# Designing an antibody Fv against a cyanobacterial S4 domain protein

The target is an RNA-binding S4 domain-containing protein from Cyanophyceae.

Target sequence: MGLCFPIFLEEKASDNMIKLDQFLKFVGIAPSGGQAKLMIIDGNVKVNGTVETRRGRKLQTTDTVTVDGRTFVVGDVI

Starting Fv, with heavy and light chains each numbered sequentially: VH: QVQLQESGPGLVKPSQTLSLTCSFSGFSLSTLGSGVGWIRQPSGKGLEWLAHIYHDDLKSYNPSLKSRLTISKDTSKNQVSLKITSVTAADTAVYFCARLAGPSESFDSWGQGTLVTVSS VL: DIQMTQSTSSLSASVGDRVTITCRASQSIDDELNWYQQKPGKAVKLLIYWASSLQSGVPSRFSGSGSGTDYTLTISSLQQEDFATYFCQQSWDDPWTFGQGTKLEIK

This is the structural model for those sequences.
């Protein structure tokens, strides 16, 4: 898997970043896009330790997402 | 209460850099999730999103124009600037700035627009 | 790029009519759809965000609906001041894109 994603693909991955609400659905924290959006707008989600209310916040592989006391490193799960 | 106003040169010659300033009041870019965006409209045509900037300096650019666009903010002056390099007649349009509401990702308050004509 | 198509460029109606304006996205946009009103000489006005949420200060005769790729703006009883051009816009992916507009004209 690592060798299937060369340095060029990692640069393109940052250009093809996942949105925060999509990420919450992807990792199974939110059951729907509507629930993900509400969690974010209500202030229940942090990115890099800071509350994030922009549901379309684009995430880099080095970003961390904290919700329900759990912290995800974006690159570890996508 | 929220007001935005665009200022620009009116007329720009081809190949020059177009500089636009959005001055606003009634909100601050120090507020979490707030932002300002730029949208343009050629005469009799639709709207084209150009770029936006948030309170934390996070920026997005229209990919088709990205190499020519620079957006920046001055939070203390309540101003956002847009530069477009190497202009052509295709850049002739009314340019709007608008408040970007982060949670809704919508432009919820717009300026009146300023016409920029690119002509030799 | 996500294309936003408003299949009707111009629509004629009378005061009091119920009017529906449609917008189709070239892919699913998960309700990240806004509606704007533009009149000559006036600032553009946000009407609806998140497909169906009414912006503060917008009359309740305006409503939004739809999901996936197909969205609508409805004016339940058209008023004289509602004759304008209406644009849909998606904020799902860059570049954020607008429909071509639907001009609502007096019949």
């Amino acid at each position: 898997m690592g060798l299937c994603f060369p340095i060029f693909l990692e640069e393109k991955a940052s250009d093809n970043m996942i949105k925060l609400d999509q990420f919450l659905k992807f990792v199974g924290i939110a059951p729907s896009g509507g629930q993900a959006k509400l969690m974010i707008i209500d202030g229940n989600v942090k990115v890099n330790g800071t509350v994030e209310t922009r549901r379309g916040r684009k995430l880099q592989t080095t970003d961390t997402v904290t919700v329900d006391g759990r912290t995800f490193v974006v690159g570890d799960v996508i | 209460q929220v007001q935005l106003q665009e200022s620009g040169p009116g007329l720009v010659k081809p190949s020059q850099t177009l500089s636009l300033t959005c001055s606003f009041s009634g909100f601050s870019l120090s507020t979490l999730g707030s932002g300002v965006g730029w949208i343009r409209q050629p005469s009799g045509k639709g709207l084209e999103w150009l770029a936006h900037i948030y309170h934390d300096d996070l920026k997005s650019y229209n990919p088709s124009l990205k190499s020519r666009l620079t957006i920046s903010k001055d939070t203390s002056k309540n101003q956002v600037s847009l530069k477009i390099t190497s202009v052509t007649a295709a850049d002739t349009a009314v340019y709007f700035c608008a408040r970007l509401a982060g949670p809704s990702e919508s432009f919820d308050s717009w300026g009146q627009g300023t016409l920029v004509t690119v002509s030799s | 790029d996500i294309q936003m198509t408003q299949s009707t460029s111009s629509l004629s109606a009378s005061v009091g009519d119920r009017v529906t304006i449609t917008c189709r996205a070239s892919q699913s946009i998960d309700d990240e759809l806004n509606w704007y009103q533009q009149k000559p000489g006036k600032a553009v006005k946000l009407l609806i965000y998140w497909a169906s949420s009414l912006q503060s200060g917008v009359p309740s005769r305006f409503s939004g609906s739809g999901s996936g790729t197909d969205y609508t703006l409805t004016i339940s009883s058209l008023q004289q001041e509602d004759f304008a051009t209406y644009f849909c816009q998606q904020s799902w992916d860059d570049p954020w894109t607008f429909g071509q507009g639907t001009k609502l004209e007096i019949k």

Every structure and effect described here comes from a prediction model, not from binding measurements.

## Design 1

What do heavy L58F, S60D and P103E do to the starting Fv, our first parent?

Prediction: Affinity is expected to stay about the same, so the parent is kept. Heavy L58 only grazes target R54 and R57, whereas F58 rests against target K58. Heavy D60 adds a salt bridge to that lysine, and heavy E103 reaches target T53 while keeping the backbone hydrogen bond to R55. These added contacts bring no clear gain.

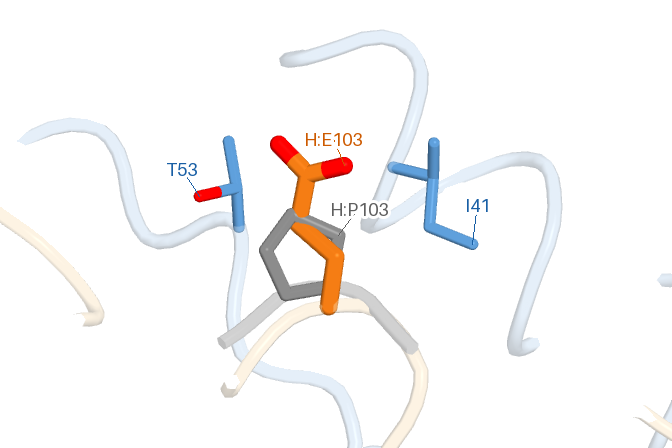
Heavy P103E near target I41 and T53, with the old side chain gray, the new one orange and target residues blue. Dashes in these pictures mark polar contacts in a single prediction; the text counts only contacts that most of the models share.

## Design 2

Does adding a side chain through heavy G33T matter?

Prediction: The change is predicted to be harmless but no help, and is not kept. The glycine brushes target T53 and R54, and threonine brushes only T53, so neither engages the target much.

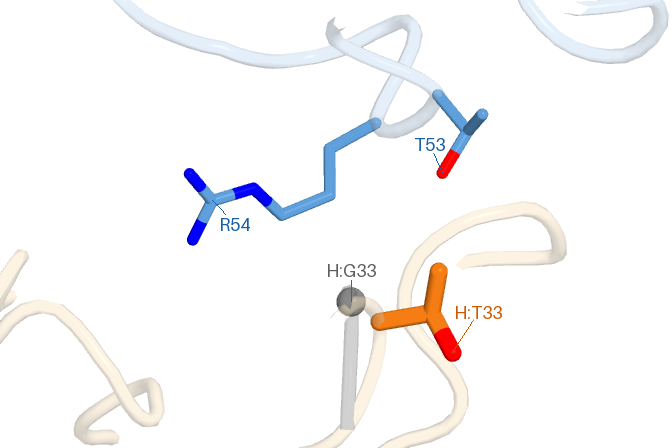
Heavy G33T beside target T53 and R54.

## Design 3

How does heavy D56N fare with light E32L and W92Y?

Prediction: Predicted affinity decreases, and the parent stays. In the parent, heavy D56 and light E32 form salt bridges with target R54 and R55 respectively, while light W92 lies against target Q22. Neutral replacements cannot form those bridges, but the new complex is too uncertain to blame any one change.

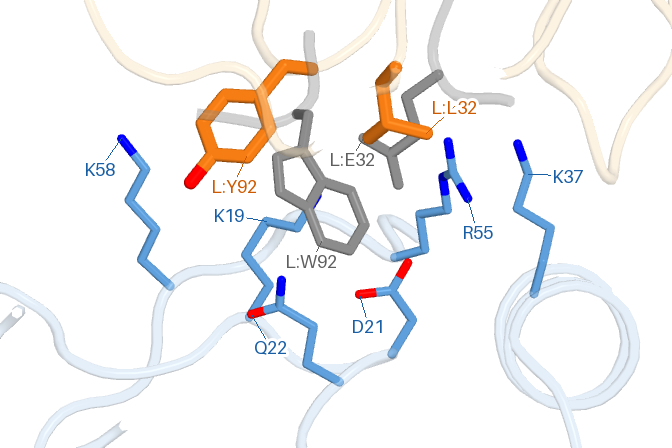
Light E32L and W92Y among target K19, D21, Q22, K37 and R55.

## Design 4

What about heavy Y54L with light E32D and S91H?

Prediction: The set is predicted to diminish binding and is dropped. Leucine removes the aromatic ring lying against target R54, aspartate shortens the acid that reaches R55, and histidine enlarges a residue whose backbone bonds to K19. No reliable structure emerges to show which matters.

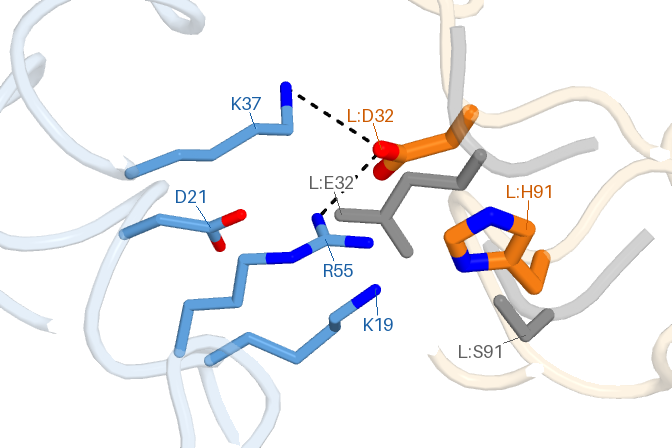
Light E32D and S91H near target K19, D21, K37 and R55.

## Design 5

What does light S91W do alone?

Prediction: It is predicted to destabilize the complex, so serine stays. The serine's hydrogen bond to target K19 uses its backbone, which tryptophan also has. The likelier problem is bulk, consistent with the histidine in design 4, though the Fv's placement is too doubtful to confirm this.

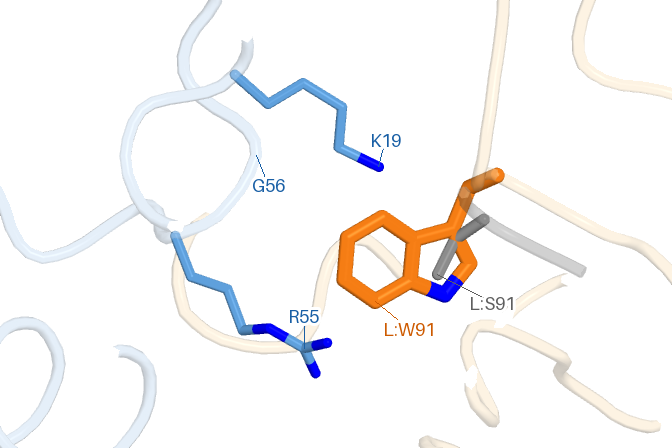
Light S91W near target K19, R55 and G56.

## Design 6

What follows from heavy P103K with light D30E and W92F?

Prediction: Together they are predicted to boost binding, and this design becomes the parent. Heavy K103 trades proline's backbone bond to target R55 for a hydrogen bond to the backbone of I41 and contact with T53. Lysine's long, amine-tipped chain suits such a reach.

Light E30 loses the aspartate's bonds to target K37, and light F92 keeps the backbone bond to K19 but leaves Q22. Elsewhere, heavy L58 settles against target R57, and light W50 releases K37 and L38. No single change can claim the gain.

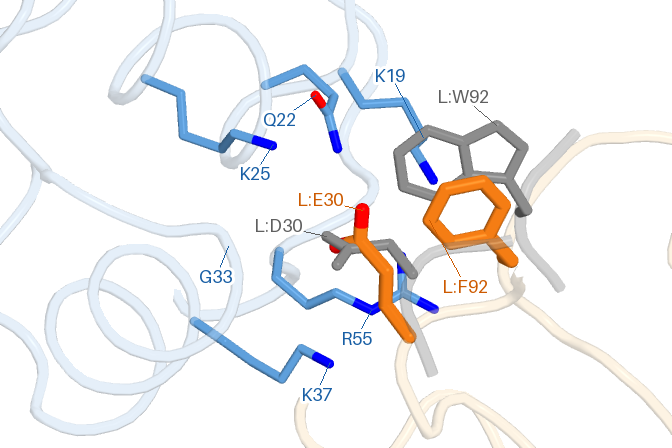
Light D30E and W92F near target K19, Q22, K37 and R55.

## Design 7

How does this parent respond to heavy L58E and K103G with light E32D?

Prediction: Predicted affinity is essentially unchanged, and the parent remains. Heavy E58 swaps contact with target R57 for a salt bridge to R54. Light D32 and heavy E105 each gain a bridge to target K19. However, heavy G103 gives up I41 and T53 for a backbone bond to target R55, and heavy E105 loses its bond to G56. Gains and losses may cancel.

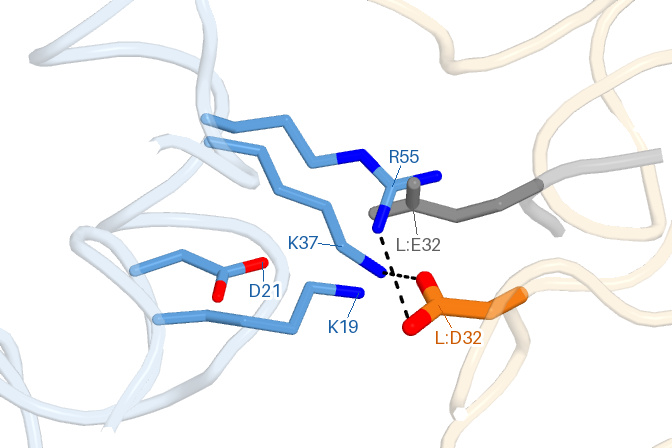
Light E32D among target K19, D21, K37 and R55.

## Design 8

What happens with heavy D56E, L58Y and K103Q?

Prediction: They are expected to reduce affinity sharply and are discarded. In the parent, these positions hold target R54, R57, and I41 with T53, respectively. A longer acid, a bulkier ring and an uncharged amide may each disturb that fit, but the model offers no dependable arrangement to inspect.

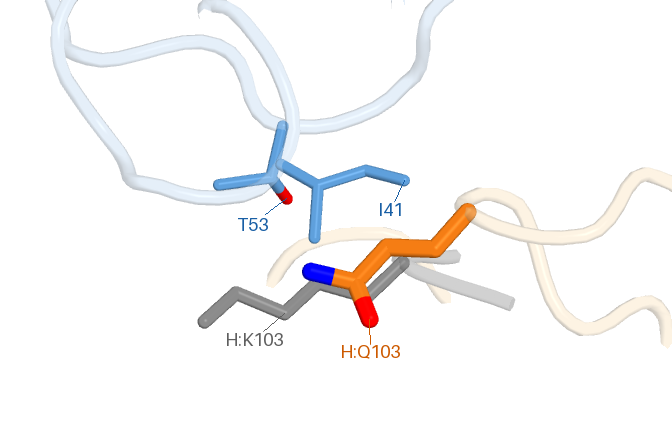
Heavy K103Q beside target I41 and T53.

## Design 9

What is the effect of heavy G102Q with light D93E and D94Y?

Prediction: The combination is predicted to be very harmful, and the parent stands. Heavy G102 and light D93 only skim the target, whereas light D94 forms a salt bridge with target K58. Losing that charge pair is one plausible cause, although the new contacts are unresolved.

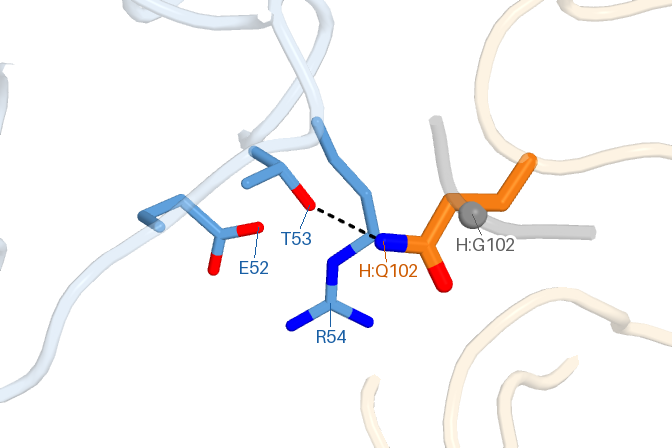
Heavy G102Q near target E52, T53 and R54.

## Design 10

And light D94Y by itself?

Prediction: This change is predicted to diminish binding and is not kept. The binding geometry is uncertain, but tyrosine cannot supply a negative charge for target K58. The drop is smaller than in design 9, suggesting that the other changes there added to the harm.

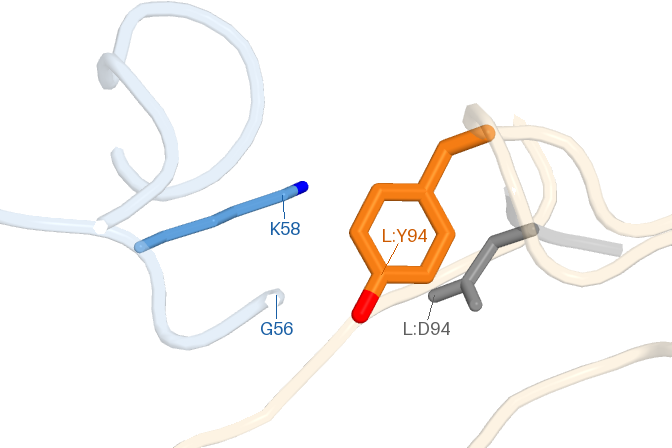
Light D94Y beside target G56 and K58.

## Design 11

Where do heavy L32I, D56Q and K103F lead?

Prediction: Predicted affinity decreases steeply, leaving the parent in place. Heavy L32 only grazes target T50 and V51. Glutamine removes the charge paired with target R54, and phenylalanine's side chain cannot hydrogen-bond to the I41 backbone. Either loss could matter, but no trustworthy structure separates them.

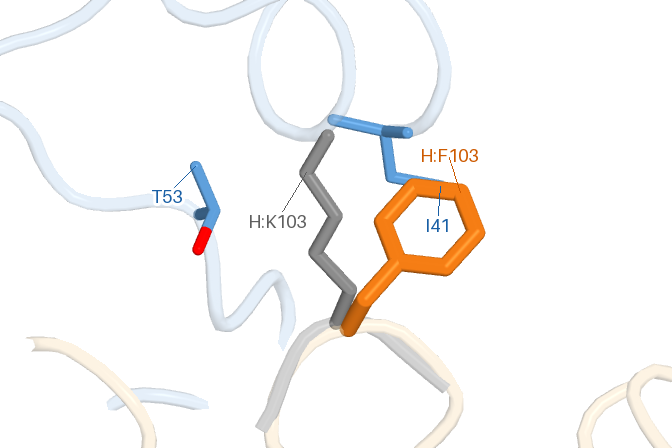
Heavy K103F, laid onto the parent's pose, near target I41 and T53.

## Design 12

How do heavy K103E and E105Y work with light F92H?

Prediction: They are predicted to destabilize the complex and are set aside. Heavy K103 and E105 hydrogen-bond to the target backbone at I41 and G56, and a reversed charge or a large ring could disrupt such bonds. Light F92 binds target K19 through its own backbone. With the new arrangement unclear, the cause stays open.

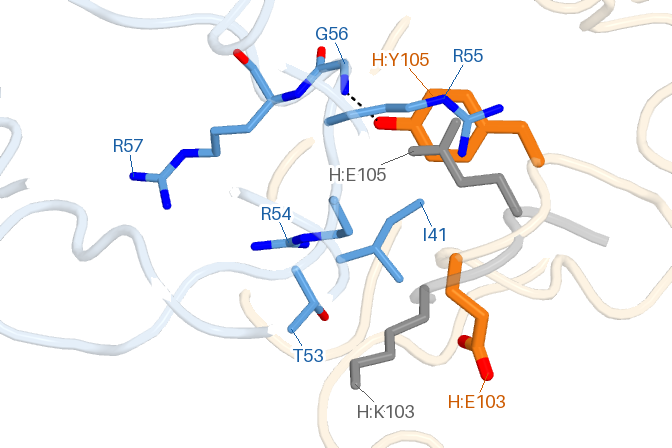
Heavy E105Y and K103E near target I41, T53, R55 and G56.

## Design 13

What if light E32I replaces an acid with a hydrophobic residue?

Prediction: This is expected to enhance affinity greatly, and the design becomes the parent. The glutamate forms salt bridges with target K37 and R55 but also sits near the negative D21. Isoleucine still lies against K37 and R55, whose long stems can accept nonpolar contact. Light F92 gains a backbone bond to target R55 and light D93 a salt bridge to K19, while heavy E105 loses its bond to G56.

Relieving repulsion while keeping the packing probably outweighs the lost bridges. The similar leucine in design 3 came with other changes, which may have masked a benefit, or its shape may fit less well.

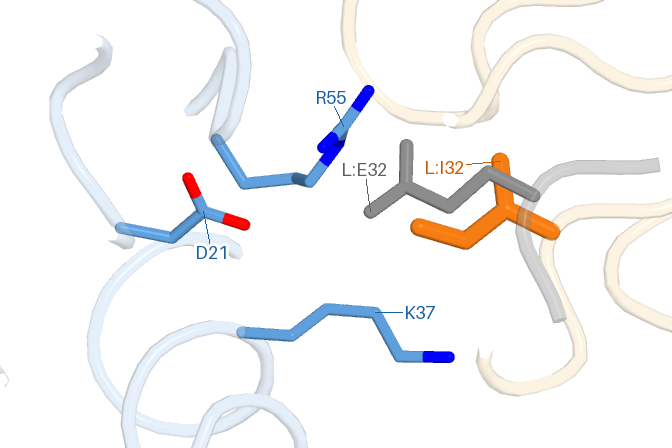
Light E32I among target D21, K37 and R55.

## Design 14

Does lengthening an acid through light D94E make a difference?

Prediction: The swap is predicted to be harmless, with no gain, so aspartate stays. Both acids form the salt bridge to target K58. Alongside design 10, this suggests that charge matters more than length here.

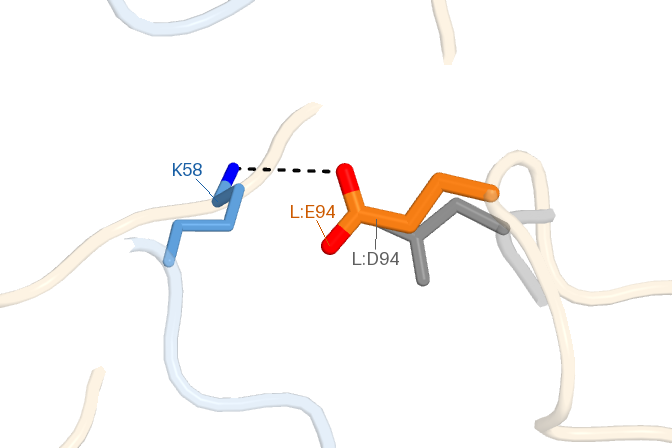
Light D94E beside target K58.

## Design 15

What comes of heavy G33D and S60E with light F92L?

Prediction: The trio is predicted to be harmful and is not adopted. Heavy D33 hydrogen-bonds to target T53 but approaches the negative E52, and heavy E60 gains a bridge to target K58. Light L92 keeps the backbone bonds to K19 and R55, yet light I32 loses contact with target K37. Repulsion or lost packing may outweigh the new bonds.

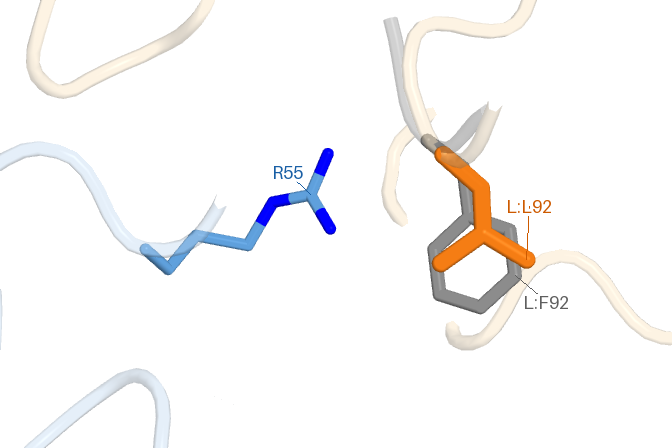
Light F92L beside target R55.

## Design 16

What do heavy Y54E and G102Y do with light W50Y?

Prediction: They are predicted to destabilize the complex severely, so the parent is retained. The changes remove the ring against target R54, put bulk beside T53 and shrink the ring against I41. The model cannot place this Fv reliably, so their separate effects are unknown.

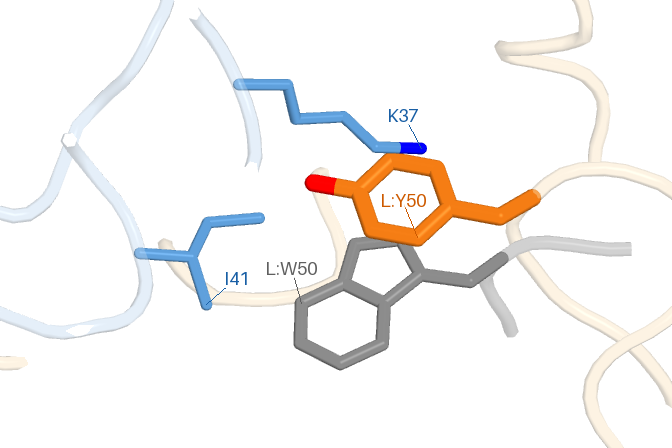
Light W50Y near target K37 and I41.

## What the target wants

Design 13 is the best overall, with predicted affinity far above the start and a confidently modelled interface. It carries heavy P103K and light D30E, E32I and W92F.

Final sequence: VH: QVQLQESGPGLVKPSQTLSLTCSFSGFSLSTLGSGVGWIRQPSGKGLEWLAHIYHDDLKSYNPSLKSRLTISKDTSKNQVSLKITSVTAADTAVYFCARLAGKSESFDSWGQGTLVTVSS VL: DIQMTQSTSSLSASVGDRVTITCRASQSIEDILNWYQQKPGKAVKLLIYWASSLQSGVPSRFSGSGSGTDYTLTISSLQQEDFATYFCQQSFDDPWTFGQGTKLEIK

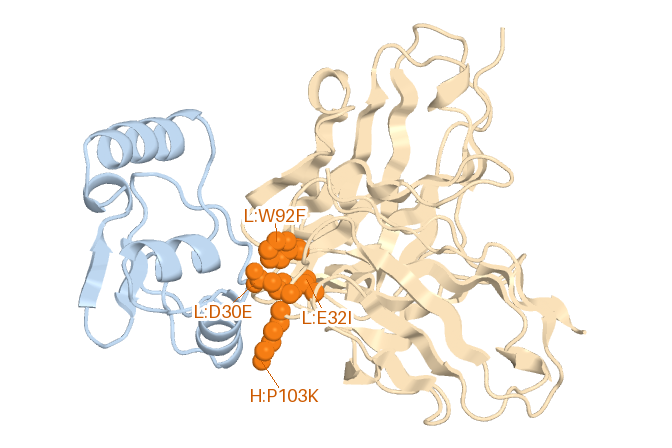
The final complex, with the target pale blue, the Fv pale orange and side chains that differ from the start as orange spheres.

On this lysine- and arginine-rich surface, the predictions favor well-placed acids combined with nonpolar packing. Single changes give the clearest support: isoleucine at light 32 against target K37 and R55, either acid at light 94 for target K58, and a small residue at light 91, whose backbone bonds to target R55 in the final complex.

With less certainty, they favor aspartates at heavy 56 and light 93 for target R54 and K19, glutamate at heavy 105 for R55, and lysine at heavy 103 for I41 and T53. Aromatic heavy Y54 and light W50 cover target R54 and I41, heavy L32 and L58 meet T50 and R57, and light F92 makes backbone bonds to K19 and R55.

The predictions argue against an acid at light 32 near target D21, bulk at light 91 and perhaps heavy 102, and removing the charge at light 94. They also give little reason simply to add salt bridges, since the designs that introduce them at heavy 58 or 60 show no predicted gain.